# Mutating a minibinder against the HopJ type III effector protein

The target is the bacterial HopJ type III effector protein: MKAQIITLIQKLKDNSLPFKEVTEFIDTHYQHQPTAFKNGEAYNEAIQNQGSARVFAFAQLHDLGKEDTLHLFAEHYQSVLNNPEGTDHQNIRQFMAHGWPGVVFEGQALLPK

The starting minibinder is: SLTPMQKKQKKMAKKLAKILRKMLKKLKKAKKKASKAGDTAQAAALDAEIQAVRSVLNPILLFLIYLNELDGEKDI

Predicted structure:
Amino acid sequence: MKAQIITLIQKLKDNSLPFKEVTEFIDTHYQHQPTAFKNGEAYNEAIQNQGSARVFAFAQLHDLGKEDTLHLFAEHYQSVLNNPEGTDHQNIRQFMAHGWPGVVFEGQALLPK
Amino acid sequence: SLTPMQKKQKKMAKKLAKILRKMLKKLKKAKKKASKAGDTAQAAALDAEIQAVRSVLNPILLFLIYLNELDGEKDI
């Protein structure tokens, strides 16, 4: 899987893949368990923002750095970069501000298939 | 927006999820106690019960996520 992840992130850094391709890749390899998590100052319930939950859990499982993890948000990360004074996409903005130390899951969000 | 039937389904799913989350909290507490006492057989049995409850809870939570997305909530 490591080579596939490297290729995925390279394409995302080239802005050549949408966020849907990221969630589909994760869902191919993992079973999603809706899970609550803290991200900086934001708290996400188990039925909220579970696309972000899958990204952060996936990146954590594969020891991805902050920058590579942000690129997994694809066009949504680009939207935040293009509007740095905005208040949308709080999970991206909180992760930009606080990084991995601010991310805490209440359980296991992804199970291996 | 949700149909009247979908609103009823959401209300029932929320009630069931609340019951199952309470059951999970109790089971996790009991497993932690058994583990501290060195009762590995009880901890394993409780872990099996936890997984069985999660197998019912997860589809309910995924359904609630689906209904929330139909109602315009964002995924990220």
């Amino acid at each position: 899987m490591k080579a596939q992840i490297i290729t995925l992130i390279q394409k995302l850094k080239d802005n050549s893949l949408p966020f849907k391709e990221v969630t589909e890749f994760i869902d191919t390899h993992y079973q999603h368990q809706p899970t609550a998590f803290k991200n900086g100052e934001a708290y996400n319930e188990a039925i909220q923002n579970q696309g972000s939950a899958r990204v952060f859990a996936f990146a954590q499982l594969h020891d991805l750095g902050k920058e590579d993890t942000l690129h997994l948000f694809a066009e949504h990360y680009q939207s935040v970069l293009n509007n740095p004074e905005g208040t949308d996409h709080q999970n991206i903005r909180q992760f930009m501000a606080h990084g991995w130390p601010g991310v805490v899951f209440e359980g296991q969000a992804l199970l291996p298939k | 927006s949700l149909t009247p039937m979908q609103k009823k389904q959401k209300k029932m799913a929320k009630k069931l999820a609340k019951i199952l989350r309470k059951m999970l909290k109790k089971l996790k507490k009991a497993k932690k106690k058994a583990s501290k006492a060195g009762d590995t057989a009880q901890a394993a049995a409780l872990d099996a019960e936890i997984q069985a409850v999660r197998s019912v809870l997860n589809p309910i939570l995924l359904f609630l996520i689906y209904l929330n997305e139909l109602d315009g909530e964002k995924d990220i």

All structures and binding effects described here are computed predictions rather than measurements.

## Variant 1

The predicted effect of mutating leucine 61 to isoleucine and aspartate 75 to tyrosine is strongly detrimental. In the starting design, Leu61 of the binder's second helix rests on target Pro34 and Ile47, while Asp75, in the binder's tail, grazes target Asn49. The variant has no reliable bound model, so the contacts cannot explain the loss. The starting design remains the reference, meaning the best design so far.

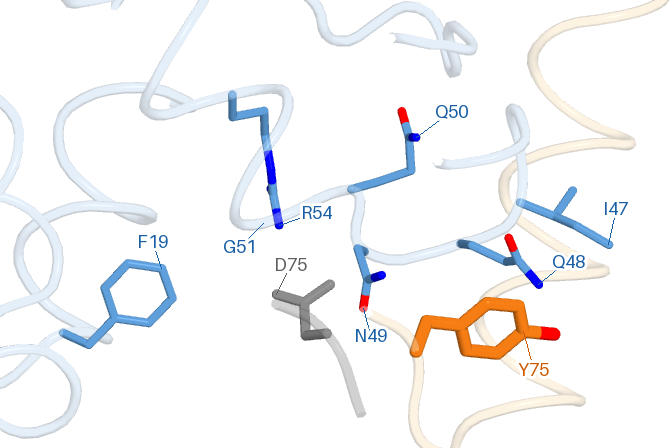
Aspartate 75 to tyrosine, overlaid on the earlier pose near target Phe19 and Asn49, with the old side chain gray, the new one orange and target residues blue. Only one of the repeated predictions is pictured each time, with dashes for its possible hydrogen bonds; the text follows the consensus of the predictions, so the two can differ.

## Variant 2

Relative to the reference, changing leucine 64 to phenylalanine and lysine 74 to glutamine is predicted to weaken binding. Phe64 lies against target Ile47, as the leucine did. Gln74 meets target Phe19 and hydrogen-bonds to His76, where the lysine had no lasting contact. Elsewhere, binder Arg21 gains a salt bridge to target Glu45, but binder Ile65 leaves Ile47 and binder Glu69 approaches the similarly charged target Asp27. These costs may outweigh the gains. Neither mutation is kept.

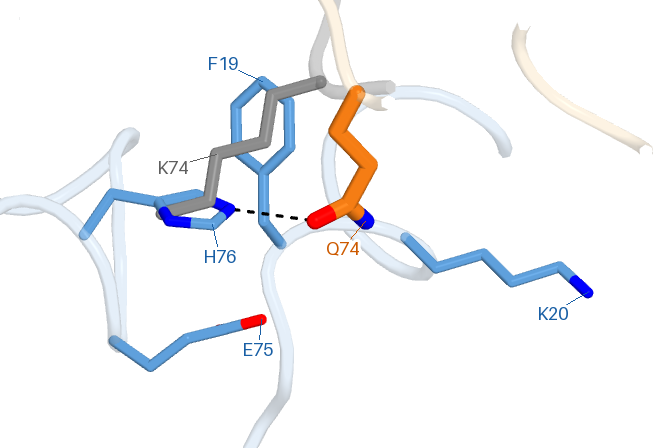
Lysine 74 to glutamine near target Phe19 and His76, with the old binder overlaid on the new pose.

## Variant 3

Consider lysine 28 to glutamine together with aspartate 75 to isoleucine. The predicted affinity rises, and this becomes the reference. Gln28, in the binder's first helix, brushes target Glu106 and Gly107, whereas the lysine had no stable partner. Ile75 only skims target Asn49, like the aspartate. The clearer change is that binder Arg21 and Lys25 now form salt bridges with target Glu106. This pairing of opposite charges may explain the gain, though neither mutation can be credited alone.

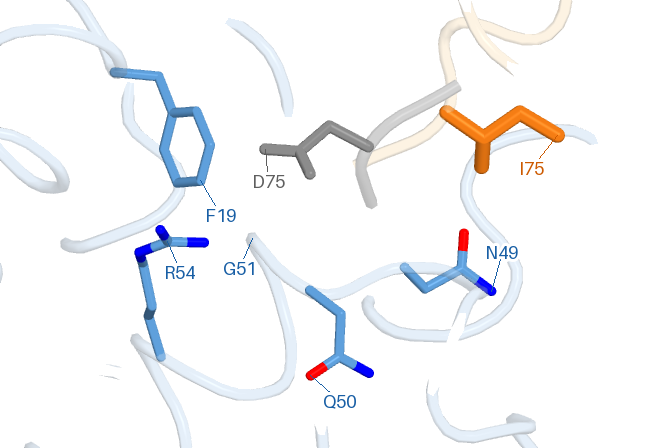
Aspartate 75 to isoleucine near target Phe19, Asn49 and Gly51.

## Variant 4

Mutating arginine 54 to leucine and isoleucine 65 to leucine is predicted to be highly unfavorable for binding. Arg54, in the second helix, lies along target Gln33 and hydrogen-bonds to Thr35 and the Pro34 backbone. Leucine's side chain cannot donate hydrogen bonds, and Leu54 loses hold of this loop. Leu65 retains the isoleucine's contacts with target Pro34 and Ile47 and adds Gln50. The arginine is thus the more visible loss, though the mutations are not separated. The reference stands.

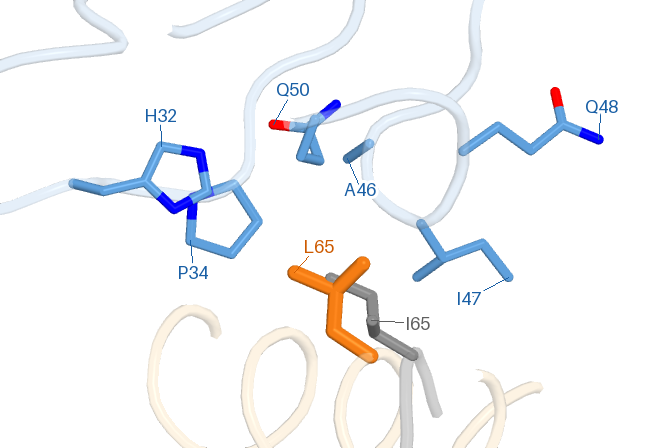
Isoleucine 65 to leucine beside target Pro34, Ile47 and Gln50.

## Variant 5

What arginine 21 to histidine, leucine 62 to histidine and lysine 74 to proline produce is tighter predicted binding, and all three carry forward. Leu62, in the second helix, simply touched target Pro34. His62 keeps that contact, packs against target His32 and hydrogen-bonds to both its side chain and its backbone. A ring that can both pack and hydrogen-bond plausibly suits this partly polar strand.

His21 gives up the salt bridge to target Glu106, and Pro74 lightly touches target Asn49. Binder Asn58, Ile65 and Ile75 also settle against target Pro34, Gln50 and Phe19, respectively, so the benefit may be spread across the interface.

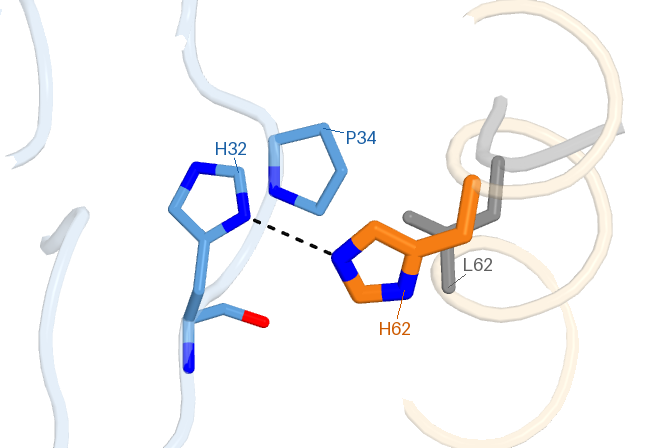
Leucine 62 to histidine beside target His32 and Pro34.

## Variant 6

The variant with isoleucine 19 to proline and leucine 61 to histidine is predicted to bind more tightly than the reference, and replaces it. His61 covers target Pro34 and Ile47 as the leucine did, and binder Gln51 gains a hydrogen bond to target Gln33. Position 19, in the first helix, makes no persistent target contact before or after. Proline tends to bend or break helices, so it might act indirectly, but the contacts do not reveal which mutation helps.

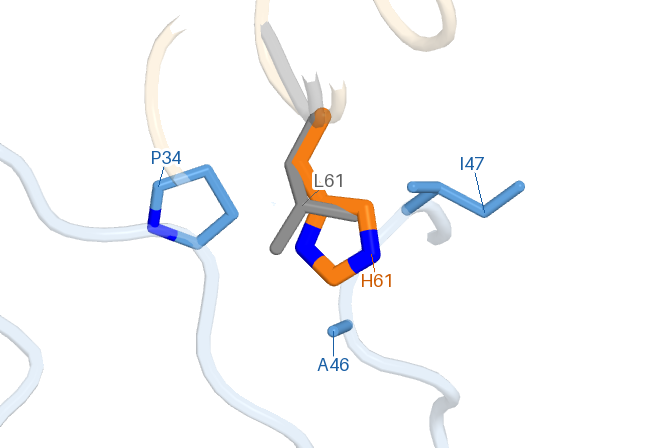
Leucine 61 to histidine beside target Pro34, Ala46 and Ile47.

## Variant 7

The computed effect of isoleucine 75 to leucine with isoleucine 76 to serine is detrimental. Ile76, the binder's last residue, nestles among target Phe19, Gly51, Phe73, His76 and His89. The small, polar serine hydrogen-bonds to target Ser52 and His89 but no longer packs against Gly51, Phe73 or His89. Leu75 keeps the backbone hydrogen bond to target Gly51 and loses Phe19. The new polar contacts apparently do not repay the lost packing in this aromatic pocket, and the reference is unchanged.

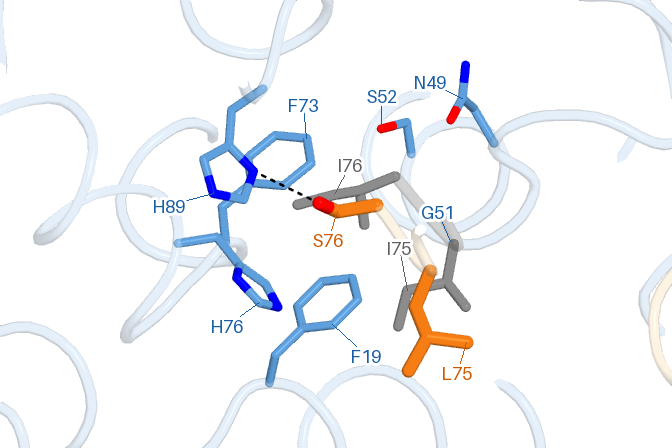
Isoleucine 76 to serine and isoleucine 75 to leucine near target Phe19, Gly51, Phe73, His76 and His89.

## Variant 8

Relative to the reference, leucine 64 to phenylalanine with isoleucine 65 to arginine is expected to bind far worse, and is set aside. Both original residues lean on target Ile47, and Ile65 also meets Pro34 and Gln50. No dependable pose emerges. A long, charged arginine may be a poor match for this largely nonpolar patch, although Phe64 also appeared in the weaker variant 2 and may contribute.

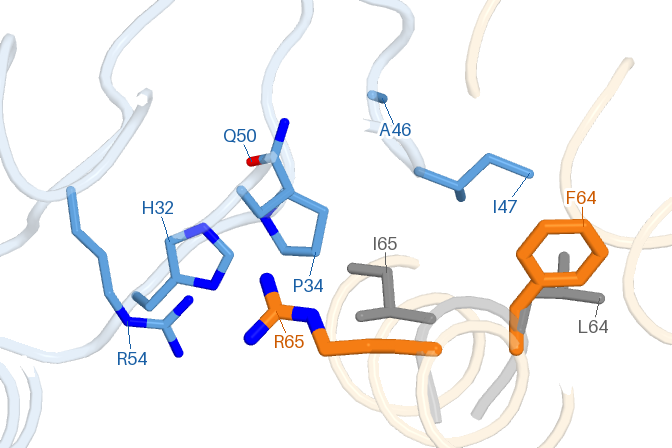
Isoleucine 65 to arginine and leucine 64 to phenylalanine, overlaid on the earlier pose near target Pro34, Ile47 and Gln50.

## Variant 9

Take arginine 54 to tryptophan, histidine 61 to isoleucine and histidine 62 to asparagine. Predicted affinity falls sharply, so none is retained. The original side chains all contact the target's stretch from His32 to Thr35, with Arg54 and His62 supplying hydrogen bonds. Replacing them together may remove too much support, but without a trustworthy pose the loss cannot be apportioned.

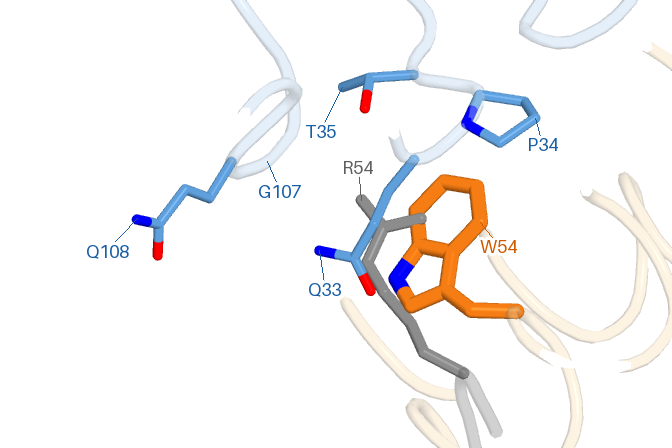
Arginine 54 to tryptophan near target Gln33, Pro34 and Thr35.

## Variant 10

Arginine 54 to valine plus isoleucine 76 to valine is computed to be unfavorable for binding. Val76 touches the same pocket residues as the isoleucine, despite being a carbon smaller. Val54, however, hardly reaches target Gln33 and forms none of the arginine's hydrogen bonds, and binder Asn58 slips off target Pro34. Position 54 seems the likelier cause, and a new backbone hydrogen bond from binder Ile75 to target Ser52 does not compensate. The reference holds.

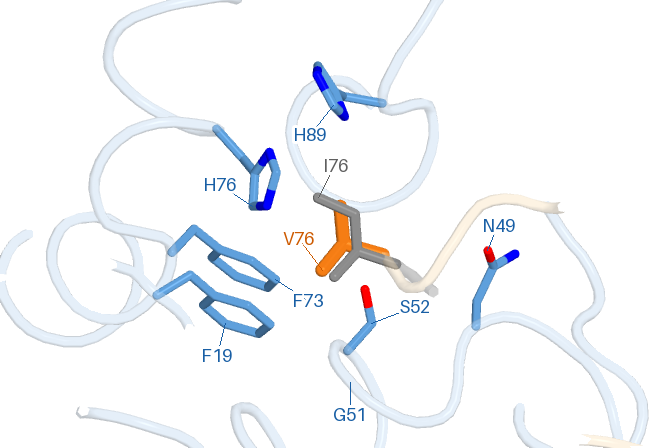
Isoleucine 76 to valine among target Phe19, Gly51, Phe73, His76 and His89.

## Variant 11

Changing glutamine 28 to asparagine and isoleucine 65 to alanine produces weaker modelled binding, and both are dropped. Asn28 still grazes target Glu106, a small change to an already marginal contact. Ala65 retains target Ile47, but its methyl group falls short of Pro34 and Gln50. That lost packing is a reasonable explanation, even though binder His61 picks up target Ala46 and the Ile76 backbone hydrogen-bonds to target Asn49.

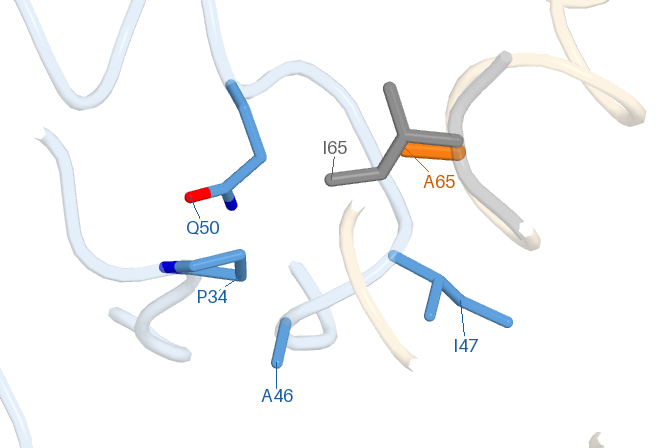
Isoleucine 65 to alanine near target Pro34, Ile47 and Gln50.

## Variant 12

The variant with histidine 62 to phenylalanine and isoleucine 65 to glutamate is expected to bind much less tightly than the reference, which stays. No convincing complex is predicted, leaving only chemical inference. Phenylalanine keeps a ring but cannot make histidine's hydrogen bonds to target His32. Glutamate brings a charge to where isoleucine met target Pro34 and Ile47. Either could be costly.

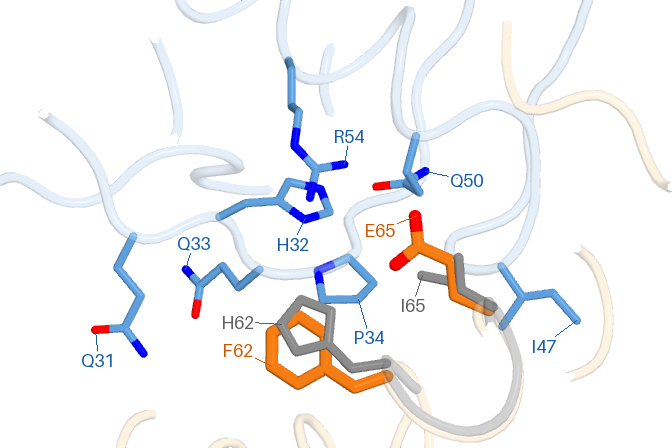
Isoleucine 65 to glutamate and histidine 62 to phenylalanine near target His32, Pro34, Ile47 and Gln50.

## Variant 13

The predicted effect of leucine 64 to alanine with isoleucine 75 to leucine is roughly neutral, so the reference is retained. Even alanine at 64 touches target Ile47, suggesting that little bulk is needed there. Leu75 loses target Phe19, but its backbone hydrogen-bonds to Gln50 as well as Gly51. Binder Asn68 gains a hydrogen bond to the Ile47 backbone, while binder Gln51 loses its bond to target Gln33. Since Leu75 is tolerated here, Ser76 becomes the stronger suspect in variant 7.

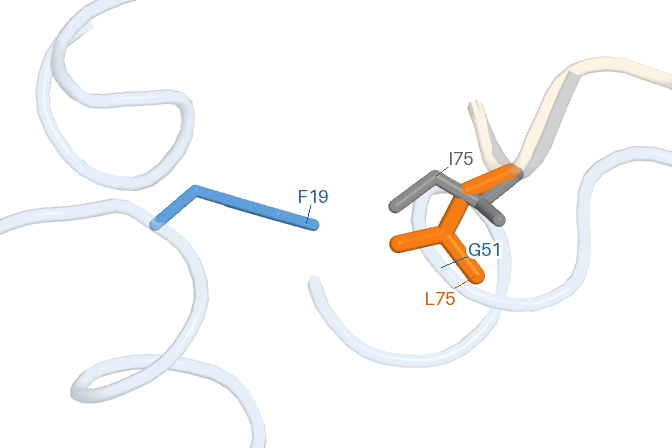
Isoleucine 75 to leucine beside target Phe19 and Gly51.

## Variant 14

Relative to the reference, the combination of asparagine 58 to methionine, asparagine 68 to serine and proline 74 to valine is predicted to bind worse. Met58 packs against target Gln31 and Gln33 but forfeits the asparagine's hydrogen bond to Gln33 and its contact with Pro34. Ser68 and Val74 lose faint contacts with target Ile47 and Asn49, respectively. Binder Ile75 also releases target Phe19 and Gly51, and binder Gln51 releases Gln33. Both the helix and the tail appear to loosen, and no mutation is kept.

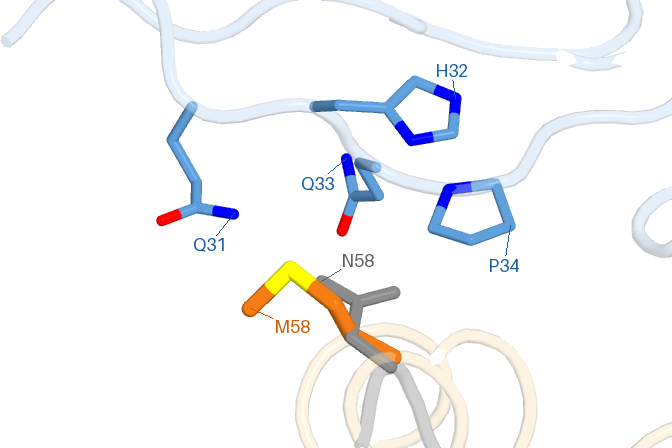
Asparagine 58 to methionine beside target Gln31, Gln33 and Pro34.

## Variant 15

Consider glutamine 28 to histidine, arginine 54 to threonine and isoleucine 65 to tyrosine. The computed affinity is greatly lowered, no credible pose is found, and the reference remains. Gln28 was peripheral, so suspicion falls on the other positions. Threonine is probably too short to reproduce the arginine's hydrogen bonds, and tyrosine may crowd the space between target Pro34 and Ile47.

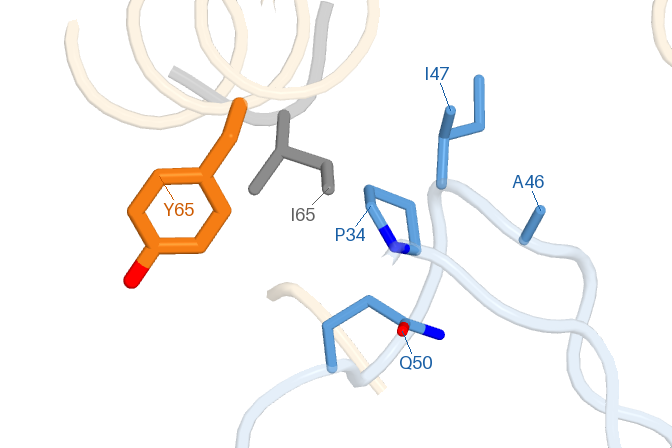
Isoleucine 65 to tyrosine, overlaid on the earlier pose near target Pro34, Ile47 and Gln50.

## Variant 16

Glutamine 28 to glutamate with arginine 54 to methionine is predicted to be unfavorable for binding, and is not adopted. Met54 is long enough to lie along target Gln33, yet the hydrogen bonds to Pro34 and Thr35 vanish, as does the one from binder Gln51 to Gln33. This suggests that arginine's polar tip matters as well as its length. Glu28 withdraws from target Glu106, perhaps through charge repulsion, and may share responsibility.

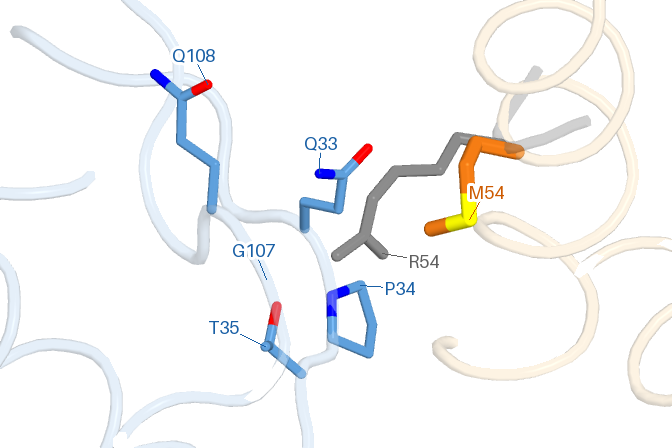
Arginine 54 to methionine near target Gln33, Pro34 and Thr35.

## Variant 17

What lysine 25 to arginine, histidine 61 to asparagine and isoleucine 75 to threonine produce is essentially unaltered predicted binding, leaving the reference in place. Arg25 trades the salt bridge with target Glu106 for a glancing contact, and binder Gln51 loses its bond to target Gln33. Asn61 still covers target Pro34 and Ile47. Thr75 leaves target Phe19 but makes backbone hydrogen bonds to Gln50 and Gly51. These positions seem to allow some variation, although opposing effects could be cancelling.

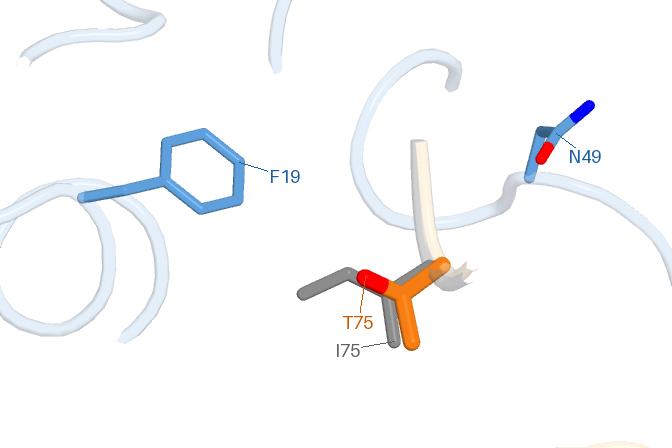
Isoleucine 75 to threonine near target Phe19 and Asn49.

## The resulting design

The best design overall is variant 6: SLTPMQKKQKKMAKKLAKPLHKMLKKLQKAKKKASKAGDTAQAAALDAEIQAVRSVLNPIHHFLIYLNELDGEPII

It carries Pro19, His21, Gln28, His61, His62, Pro74 and Ile75. It is predicted to bind far better than the starting design, and its interface is modelled with confidence.

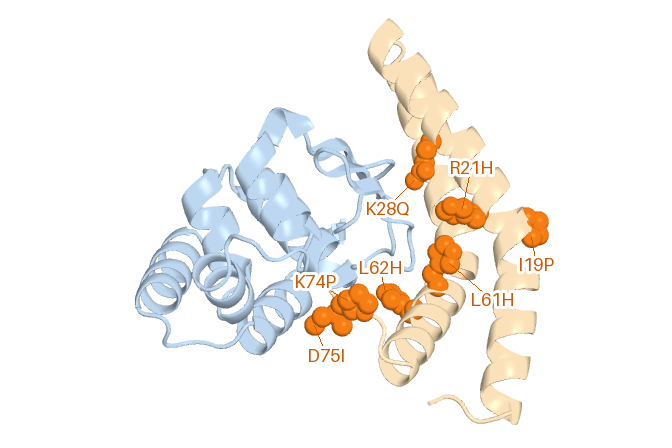
The final complex, with the target pale blue, the binder pale orange and side chains that differ from the start as orange spheres.

## What the predictions favor against this target

The predictions favor a helix laid along the target's His32 to Thr35 stretch, with side chains that both pack and hydrogen-bond. On the binder these are Arg54, Asn58 and His62, assisted by Gln51. Beside them, Ile65 supplies a medium-sized nonpolar group against target Pro34, Ile47 and Gln50. Every variant replacing Arg54 or Ile65 has weaker predicted binding, though always alongside other mutations.

The binder's tail provides a further anchor. Position 76 appears to need a nonpolar side chain for the pocket around target Phe19, Phe73, His76 and His89. Position 75 bonds to target Gly51 through its backbone and accepts isoleucine, leucine or threonine. Binder position 61 accommodates histidine or asparagine, and 64 leucine or alanine. The salt bridge from binder Lys25 to target Glu106 seems dispensable.

The predictions argue against losing the hydrogen-bonding side chains at 54, 58 and 62, putting a charged, aromatic or tiny residue at 65, or placing serine at 76. Isoleucine at 61, phenylalanine at 64 and tyrosine at 75 also warrant caution, since they appear only in variants predicted to bind more weakly.